# Fitting a minibinder to an OmpR/PhoB-type domain

How does a small protein grip a surface where charged side chains crowd around modest patches of nonpolar atoms? Covering those patches displaces water, but any polar group buried along the way needs a new partner. That was the problem posed by this site on an OmpR/PhoB-type domain-containing protein from unclassified Candidatus Peregrinibacteria.

The target sequence: MDILDFKSFTLDLVSRKLFVSGKYIYLRNKEFSLLEYFIKNIGKVLSRTRILEEVWDRNILCPTNTVDVHVSSLRKKIKSCKNVDFIRTVPCVGYVFEKNY

The starting design, a 92-residue minibinder: MSEFEEIFELFKEYGLEDILEEFKEEEKERGFSSEDAYKFTLLAFLAYGMAEKGFSEKEVLKKLAKYLEGFSDKDRAIFAFFVKEVKEDINQ

Modelled complex:
Amino acid sequence: MDILDFKSFTLDLVSRKLFVSGKYIYLRNKEFSLLEYFIKNIGKVLSRTRILEEVWDRNILCPTNTVDVHVSSLRKKIKSCKNVDFIRTVPCVGYVFEKNY
Amino acid sequence: MSEFEEIFELFKEYGLEDILEEFKEEEKERGFSSEDAYKFTLLAFLAYGMAEKGFSEKEVLKKLAKYLEGFSDKDRAIFAFFVKEVKEDINQ
């Protein structure tokens, strides 16, 4: 599968590029991987630990703050394009990518 | 000036007000169970922002060392590992 579409978001999985309403948005490698994981799990609440294991690797010793800072960076890039935050913090658990935006 | 006020001023000094705002929004949504958890996360956001601005791993750890003095040796090692991993992520 070479393309993931969601609303105005288009993820080109071969080039690892994000387009929002046809406009290219630069993402760092981990930011793209994080967004890809969220979109493949849209509407599902994902724990910080689960995100760390799936996006960084299953043997990583990093604290879950790694997830927080990358979500923050990704949120900022999405807000600059859409002025809407598609990623919600779920208290004491993690994050969810909302399907209704 | 309090230690937290000093840390907030570092965000301003390094032009990281946008990252500080993201931390404050996360604080509102998440909450923190302890001052140590709050402080560790705040420093993690600062370190990430400094790394994005081009600070080396050594420069980040040197600048933030005094704010980590109240943490255990284990937690300081975890923070140093975090900075290394974030710097590698940014460089990829």

All structures and binding effects described here were computed, not measured. Each mutant was built from the current lead and compared with it, beginning with the starting design. Replacements always refer to the binder.

## Helix 5 and the polar rim

The first mutant combined Glu29Gln and Asp89Tyr. Glu29 had formed a salt bridge with target Arg75 and hydrogen-bonded to Thr89, while Asp89 had hydrogen-bonded to target Trp56 and His70. With both installed, the binder was predicted to be far inferior. It could not be placed reliably on the target, leaving the role of each lost carboxylate unclear.

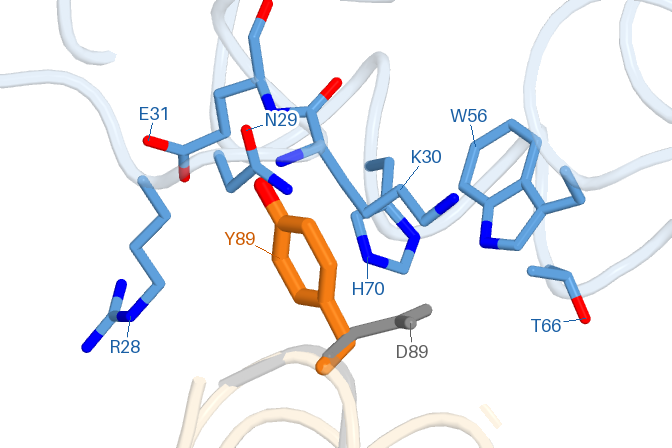
Asp89Tyr, overlaid on the earlier design's pose near target Lys30, Trp56 and His70, with the old side chain gray, the new one orange and target residues blue. These views use one predicted model apiece and draw its polar contacts as dashes; a bond that most other predictions lack is treated as absent in the text.

Phe82His changed a ring that had rested against target Pro63, Asn65, Thr66 and Val69. Compared with the current lead, this mutant showed a large gain in predicted affinity. Histidine kept all but the Asn65 contact and added a hydrogen bond to Thr66, while binder Glu85 gained one to target Trp56. A ring with polar nitrogens probably suited this partly polar patch. The mutant became the lead.

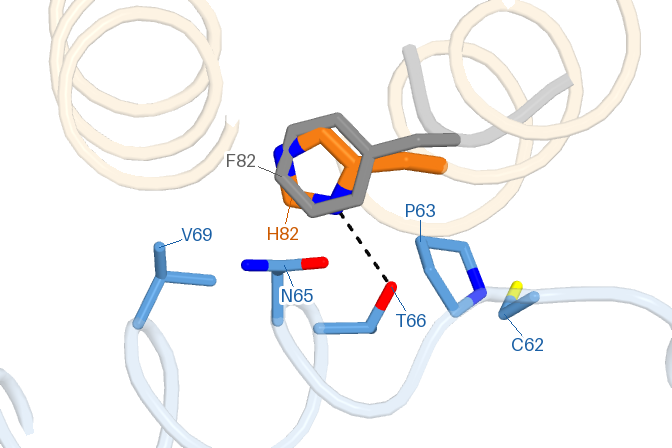
Phe82His beside target Pro63, Asn65, Thr66 and Val69.

## Helix 2, its loop and the charged contacts

Phe32Pro altered a loop residue with no lasting target contact. The modelled binder was about as potent as the current lead, which stayed. Proline grazed target Cys92, and binder Arg30 gained a backbone hydrogen bond there but stopped leaning on target Arg48, perhaps an even trade.

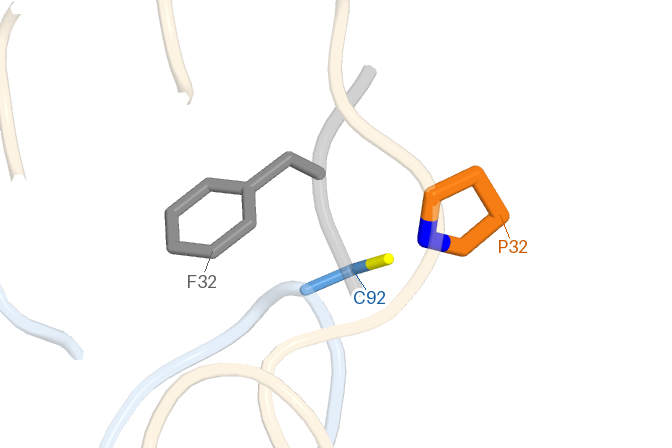
Phe32Pro near target Cys92.

Next came Glu22Asp, Arg30His and Ile78Val. On the target, Glu22 had touched Ser72 and Lys76, Arg30 had paired with Asp68 beside Arg48, and Ile78 had met Pro63. With these swapped in, the binder was expected to bind much like the current lead, and they were not kept. Asp22 paired with target Lys76, His30 hydrogen-bonded to Arg48 and Asp68, and Val78 still reached Pro63. The new bonds may have offset salt bridges lost at binder positions 26, 29 and 30.

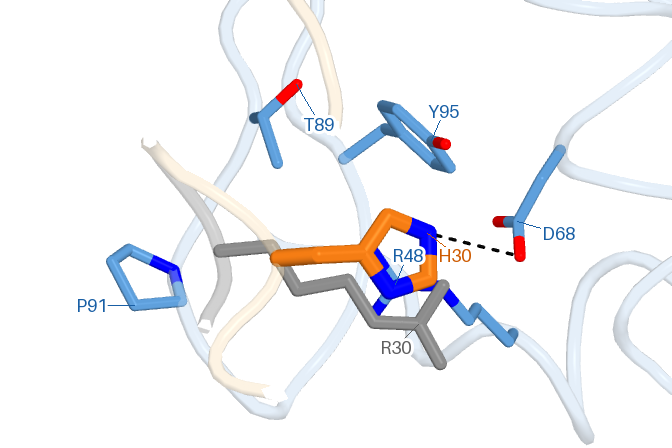
Arg30His beside target Arg48 and Asp68.

Asp89Tyr was then tried alone. In this lead, the aspartate had hydrogen-bonded to target His70 and the Lys30 backbone. With tyrosine installed, the binder proved far inferior in the prediction. The ring touched both residues but made neither bond, suggesting that this spot favored a compact carboxylate. This replacement could also have been enough to explain the first mutant's result.

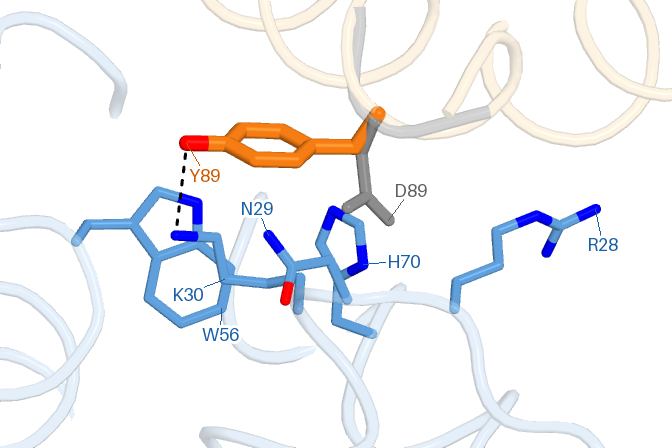
Asp89Tyr among target Arg28, Lys30, Trp56 and His70.

Another mutant combined Glu22Leu, Glu26Asn and His82Phe. Glu22 had hydrogen-bonded to target Ser72, Glu26 had formed salt bridges with Arg48 and Arg75, and His82 had bonded to Thr66. Against the current lead, computed affinity fell sharply. Leu22 and Phe82 touched the target without hydrogen bonding, and Asn26 kept a bond to target Tyr95 but no salt bridges. Undoing the helpful histidine probably contributed.

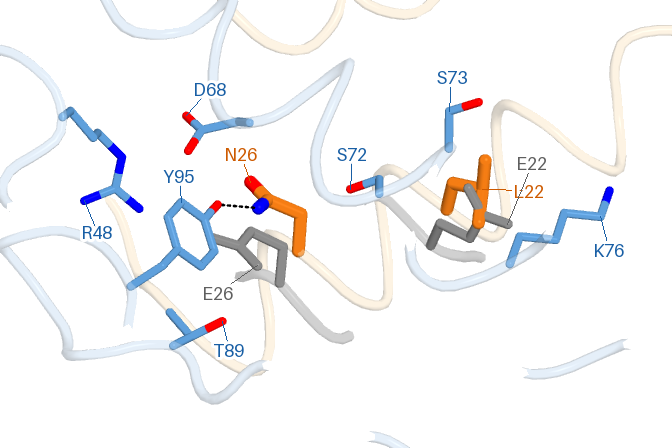
Glu26Asn and Glu22Leu near target Arg48, Asp68, Ser72, Lys76 and Tyr95.

## Helix 3 across the middle of the site

Phe40Ile came with Ala44Leu. Phe40 had covered target Pro63 and Asn65, and Ala44 had only brushed Asn65 and Val69. The pair was predicted to render the binder far less potent, and no dependable binding arrangement emerged. Leucine may have crowded the interface, though the lost ring could also have mattered.

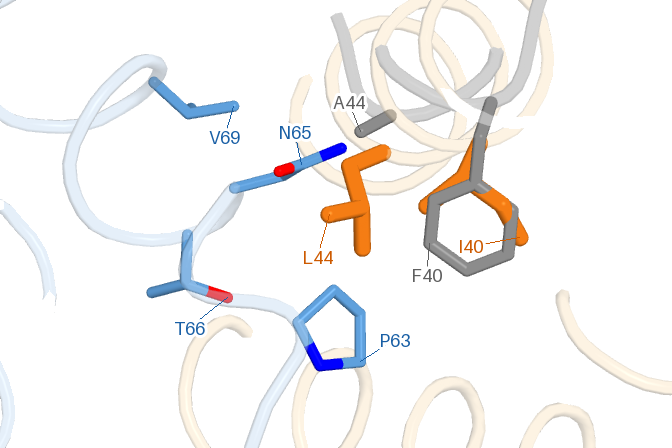
Ala44Leu and Phe40Ile facing target Pro63, Asn65, Thr66 and Val69.

Ala44Gly removed just the methyl group near target Asn65 and Val69. With glycine swapped in, the binder ended up much weaker in the model, its position uncertain. Such light contacts hardly explained this. Alanine may have supported the helix while fitting a tight space, which would make both glycine and leucine poor substitutes.

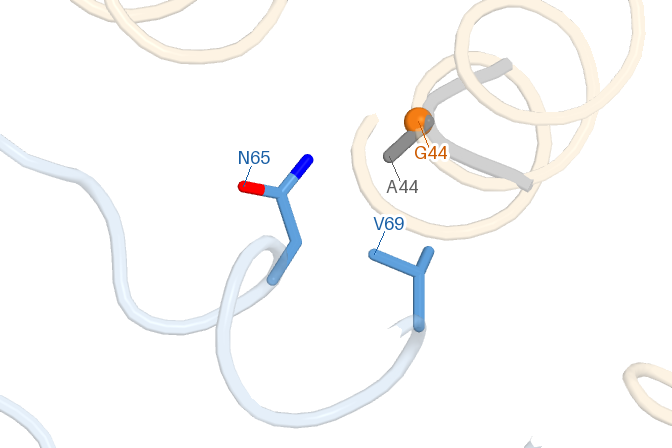
Ala44Gly opposite target Asn65 and Val69.

Phe40Ser took away the ring lying over target Pro63 and Asn65. With serine installed, the binder was predicted to be inferior. A backbone hydrogen bond to Asn65 appeared, but the ring's packing vanished, as did binder Thr41's bond to that asparagine. Broad coverage here seemed to matter more than the new bond.

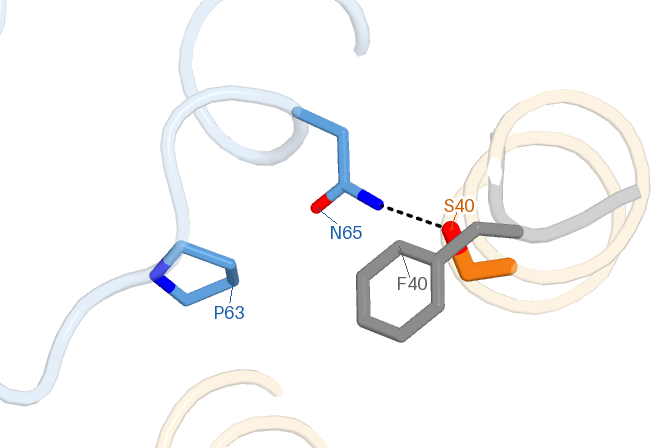
Phe40Ser beside target Pro63 and Asn65.

Phe45Gly stripped the side chain spanning target Asp68, Val69 and Ser72. Compared with the current lead, the mutant showed a large loss of predicted affinity and had no trustworthy docked position. Glycine probably left a gap over the valine and may also have loosened the helix.

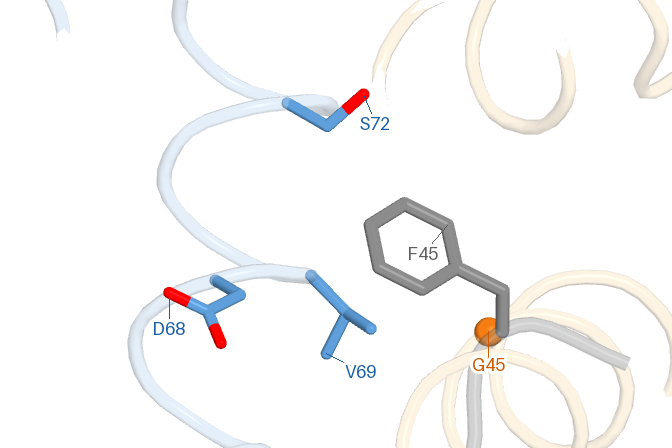
Phe45Gly opposite target Asp68, Val69 and Ser72.

Glu26Asn was next paired with Tyr48Trp. Glu26 had bridged target Arg48 and Arg75, while Tyr48 had touched Val69 and hydrogen-bonded to Arg28 and Ser73. Together they made the modelled binder less potent. Tryptophan spread over target Val69, Ser72 and Ser73 without those bonds, and asparagine again lacked the salt bridges. Either loss could have been responsible.

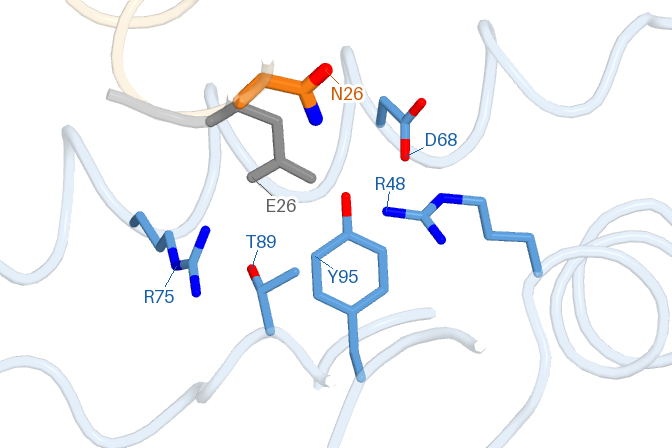
Glu26Asn near target Arg48, Asp68, Arg75, Thr89 and Tyr95.

## The face of helix 5 and its neighbors

Ile78Lys and Phe81Tyr changed residues lying against a target loop, Ile78 at Pro63 and Phe81 at Leu61 and Cys62. With both swapped in, the binder was predicted to be stronger, and it became the lead. The contact partners stayed the same, so they did not explain the gain. More polar side chains may have suited a partly exposed edge.

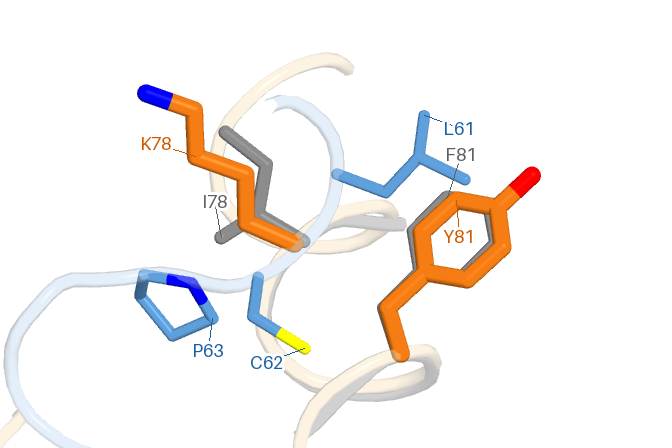
Phe81Tyr and Ile78Lys along target Leu61, Cys62 and Pro63.

Ile90Val shortened a side chain touching target Arg28. With valine installed, the binder was computed to be roughly equivalent, so isoleucine stayed. Valine kept the contact and added a backbone hydrogen bond to Arg28, while binder Asp89 exchanged partners. The extra carbon apparently mattered little.

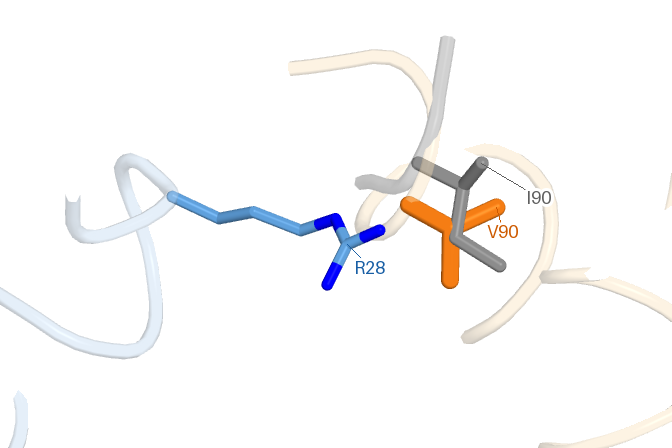
Ile90Val beside target Arg28.

Glu27Ala, Tyr48Ala and Glu85Asp arrived together. Glu27 had made no consistent target contact, Tyr48 had bonded to target Arg28 and Ser73, and Glu85 to Trp56 and His70. Compared with the current lead, predicted affinity rose, and all three were carried forward. Ala27 stayed clear of the target, and Ala48 only skimmed its Val69. Asp85 kept the bond to target Trp56 and gained a salt bridge with Lys30. That pairing plausibly helped, although no replacement was tested alone.

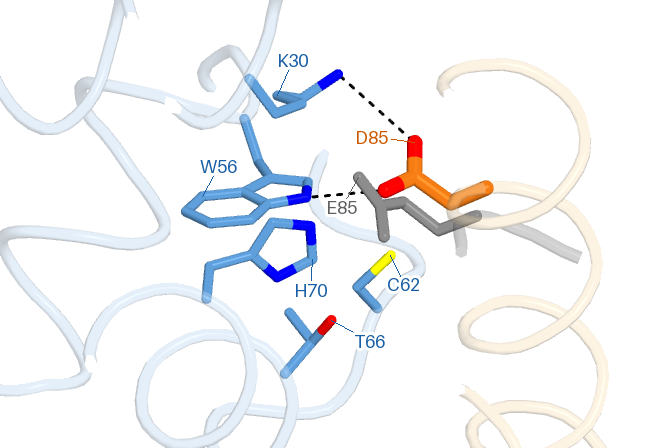
Glu85Asp among target Lys30, Trp56, Cys62, Thr66 and His70.

## The central patch and its charged flanks

Phe45Asn, Ala48Gly and Lys78Asp formed the next mutant. Phe45 had covered target Asp68, Val69 and Ser72, Ala48 had lightly met Val69, and Lys78 had touched Pro63. The combination was expected to make the binder far less potent, and its placement was unreliable. Losing the ring at 45 was a likely cause, given Phe45Gly, but the other replacements could have contributed.

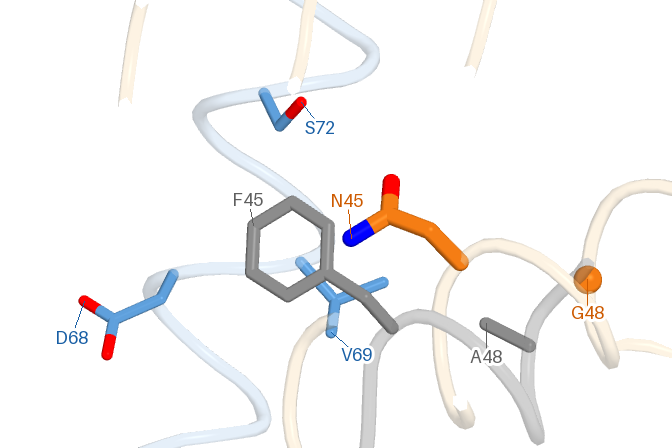
Phe45Asn and Ala48Gly facing target Asp68, Val69 and Ser72.

Glu26Asn then accompanied Thr41Val. Glu26 had paired with target Arg48 and Arg75 and bonded to Thr89 and Tyr95, while Thr41 had hydrogen-bonded to Asn65. With these swapped in, the binder ended up far weaker by prediction. Asn26 retained only the Tyr95 bond, and Val41 touched Asn65 with no hydroxyl to offer. The shapes were similar, so the missing charge and hydrogen bonds probably mattered.

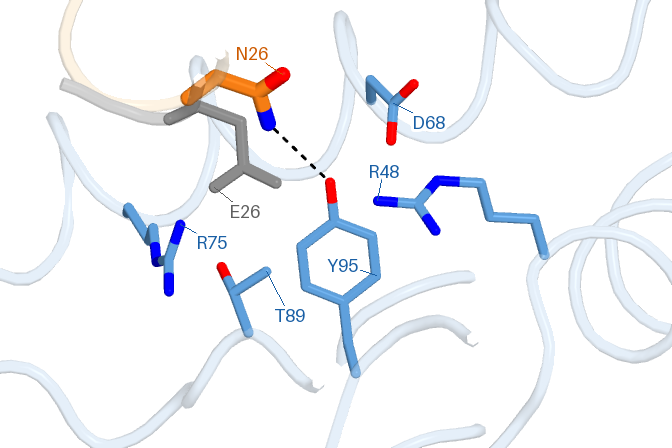
Glu26Asn facing target Arg48, Arg75, Thr89 and Tyr95.

Gly31Asp, Phe40Tyr and Asp89Glu came as a set. Gly31 had grazed target Cys92, Phe40 had covered Pro63 and Asn65, and Asp89 had paired with Arg28 and bonded to the backbone of Asn29 and Lys30. With them installed, the modelled binder proved inferior. Asp31 pressed against Cys92, Tyr40 kept the ring's contacts, and Glu89 traded the Asn29 bond for one to target His70. Binder Arg30 lost its backbone bond to Cys92, hinting at a disturbed loop, but the cause remained unresolved.

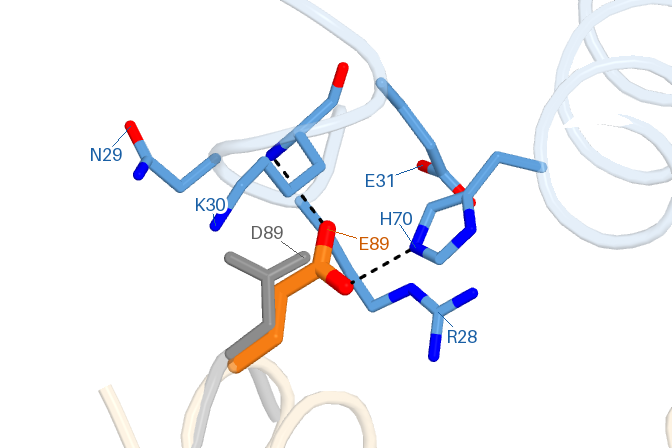
Asp89Glu beside target Arg28, Asn29, Lys30 and His70.

Glu26Lys and Phe45Leu replaced the acid paired with target Arg48 and Arg75 and the ring over Val69. Compared with the current lead, predicted affinity dropped steeply, with no credible bound arrangement. Lysine would have brought positive charge toward the arginines and leucine would have covered less surface, so either could account for it.

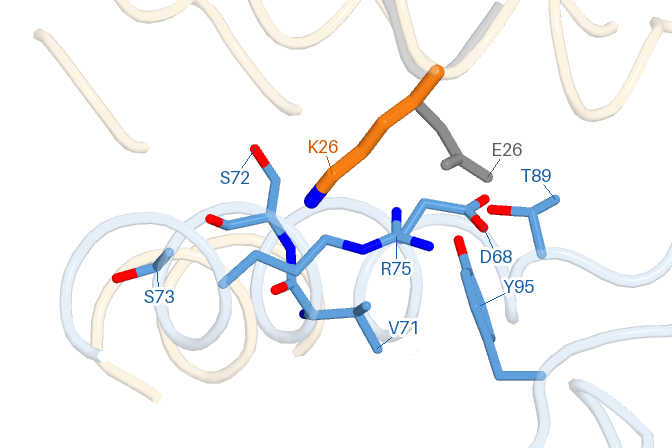
Glu26Lys, overlaid on the earlier design's pose, near target Asp68, Arg75, Thr89 and Tyr95.

## The whole interface

The best design carried Glu27Ala, Tyr48Ala, Ile78Lys, Phe81Tyr, Phe82His and Glu85Asp. It was predicted to bind far better than the start, with a confidently modelled interface.

Its sequence: MSEFEEIFELFKEYGLEDILEEFKEEAKERGFSSEDAYKFTLLAFLAAGMAEKGFSEKEVLKKLAKYLEGFSDKDRAKFAYHVKDVKEDINQ

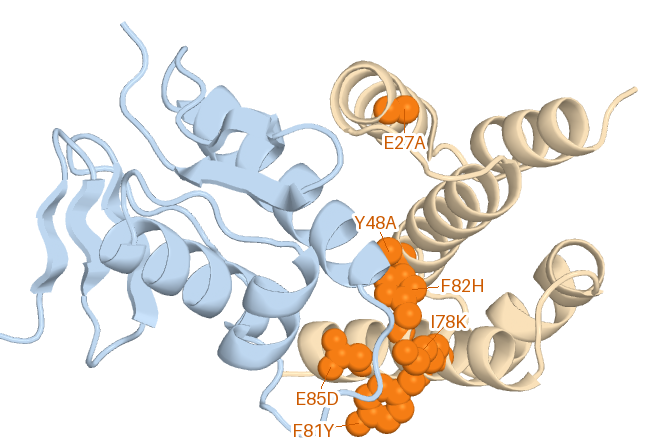
The final complex, with the target pale blue, the binder pale orange and side chains that differ from the start as orange spheres.

The predictions favored a center built from rings: binder Phe45 over target Val69, Phe40 over Pro63 and Asn65, and His82 hydrogen-bonding to Thr66, the only gain traced to a single replacement. Alanine suited binder position 44.

Around that center, they favored matched polar partners: binder Asp89 at target Arg28 and the nearby backbone, Glu26 at Arg48 and Arg75, Thr41 at Asn65, and Asp85 at Lys30 and Trp56. Lys78 and Tyr81 suited the target loop from Leu61 to Pro63. Apart from Asp89, these preferences rested on combined replacements.

The predictions argued against glycine at binder positions 44 and 45, serine at 40 and tyrosine at 89, and, less directly, against giving up the negative charge at 26.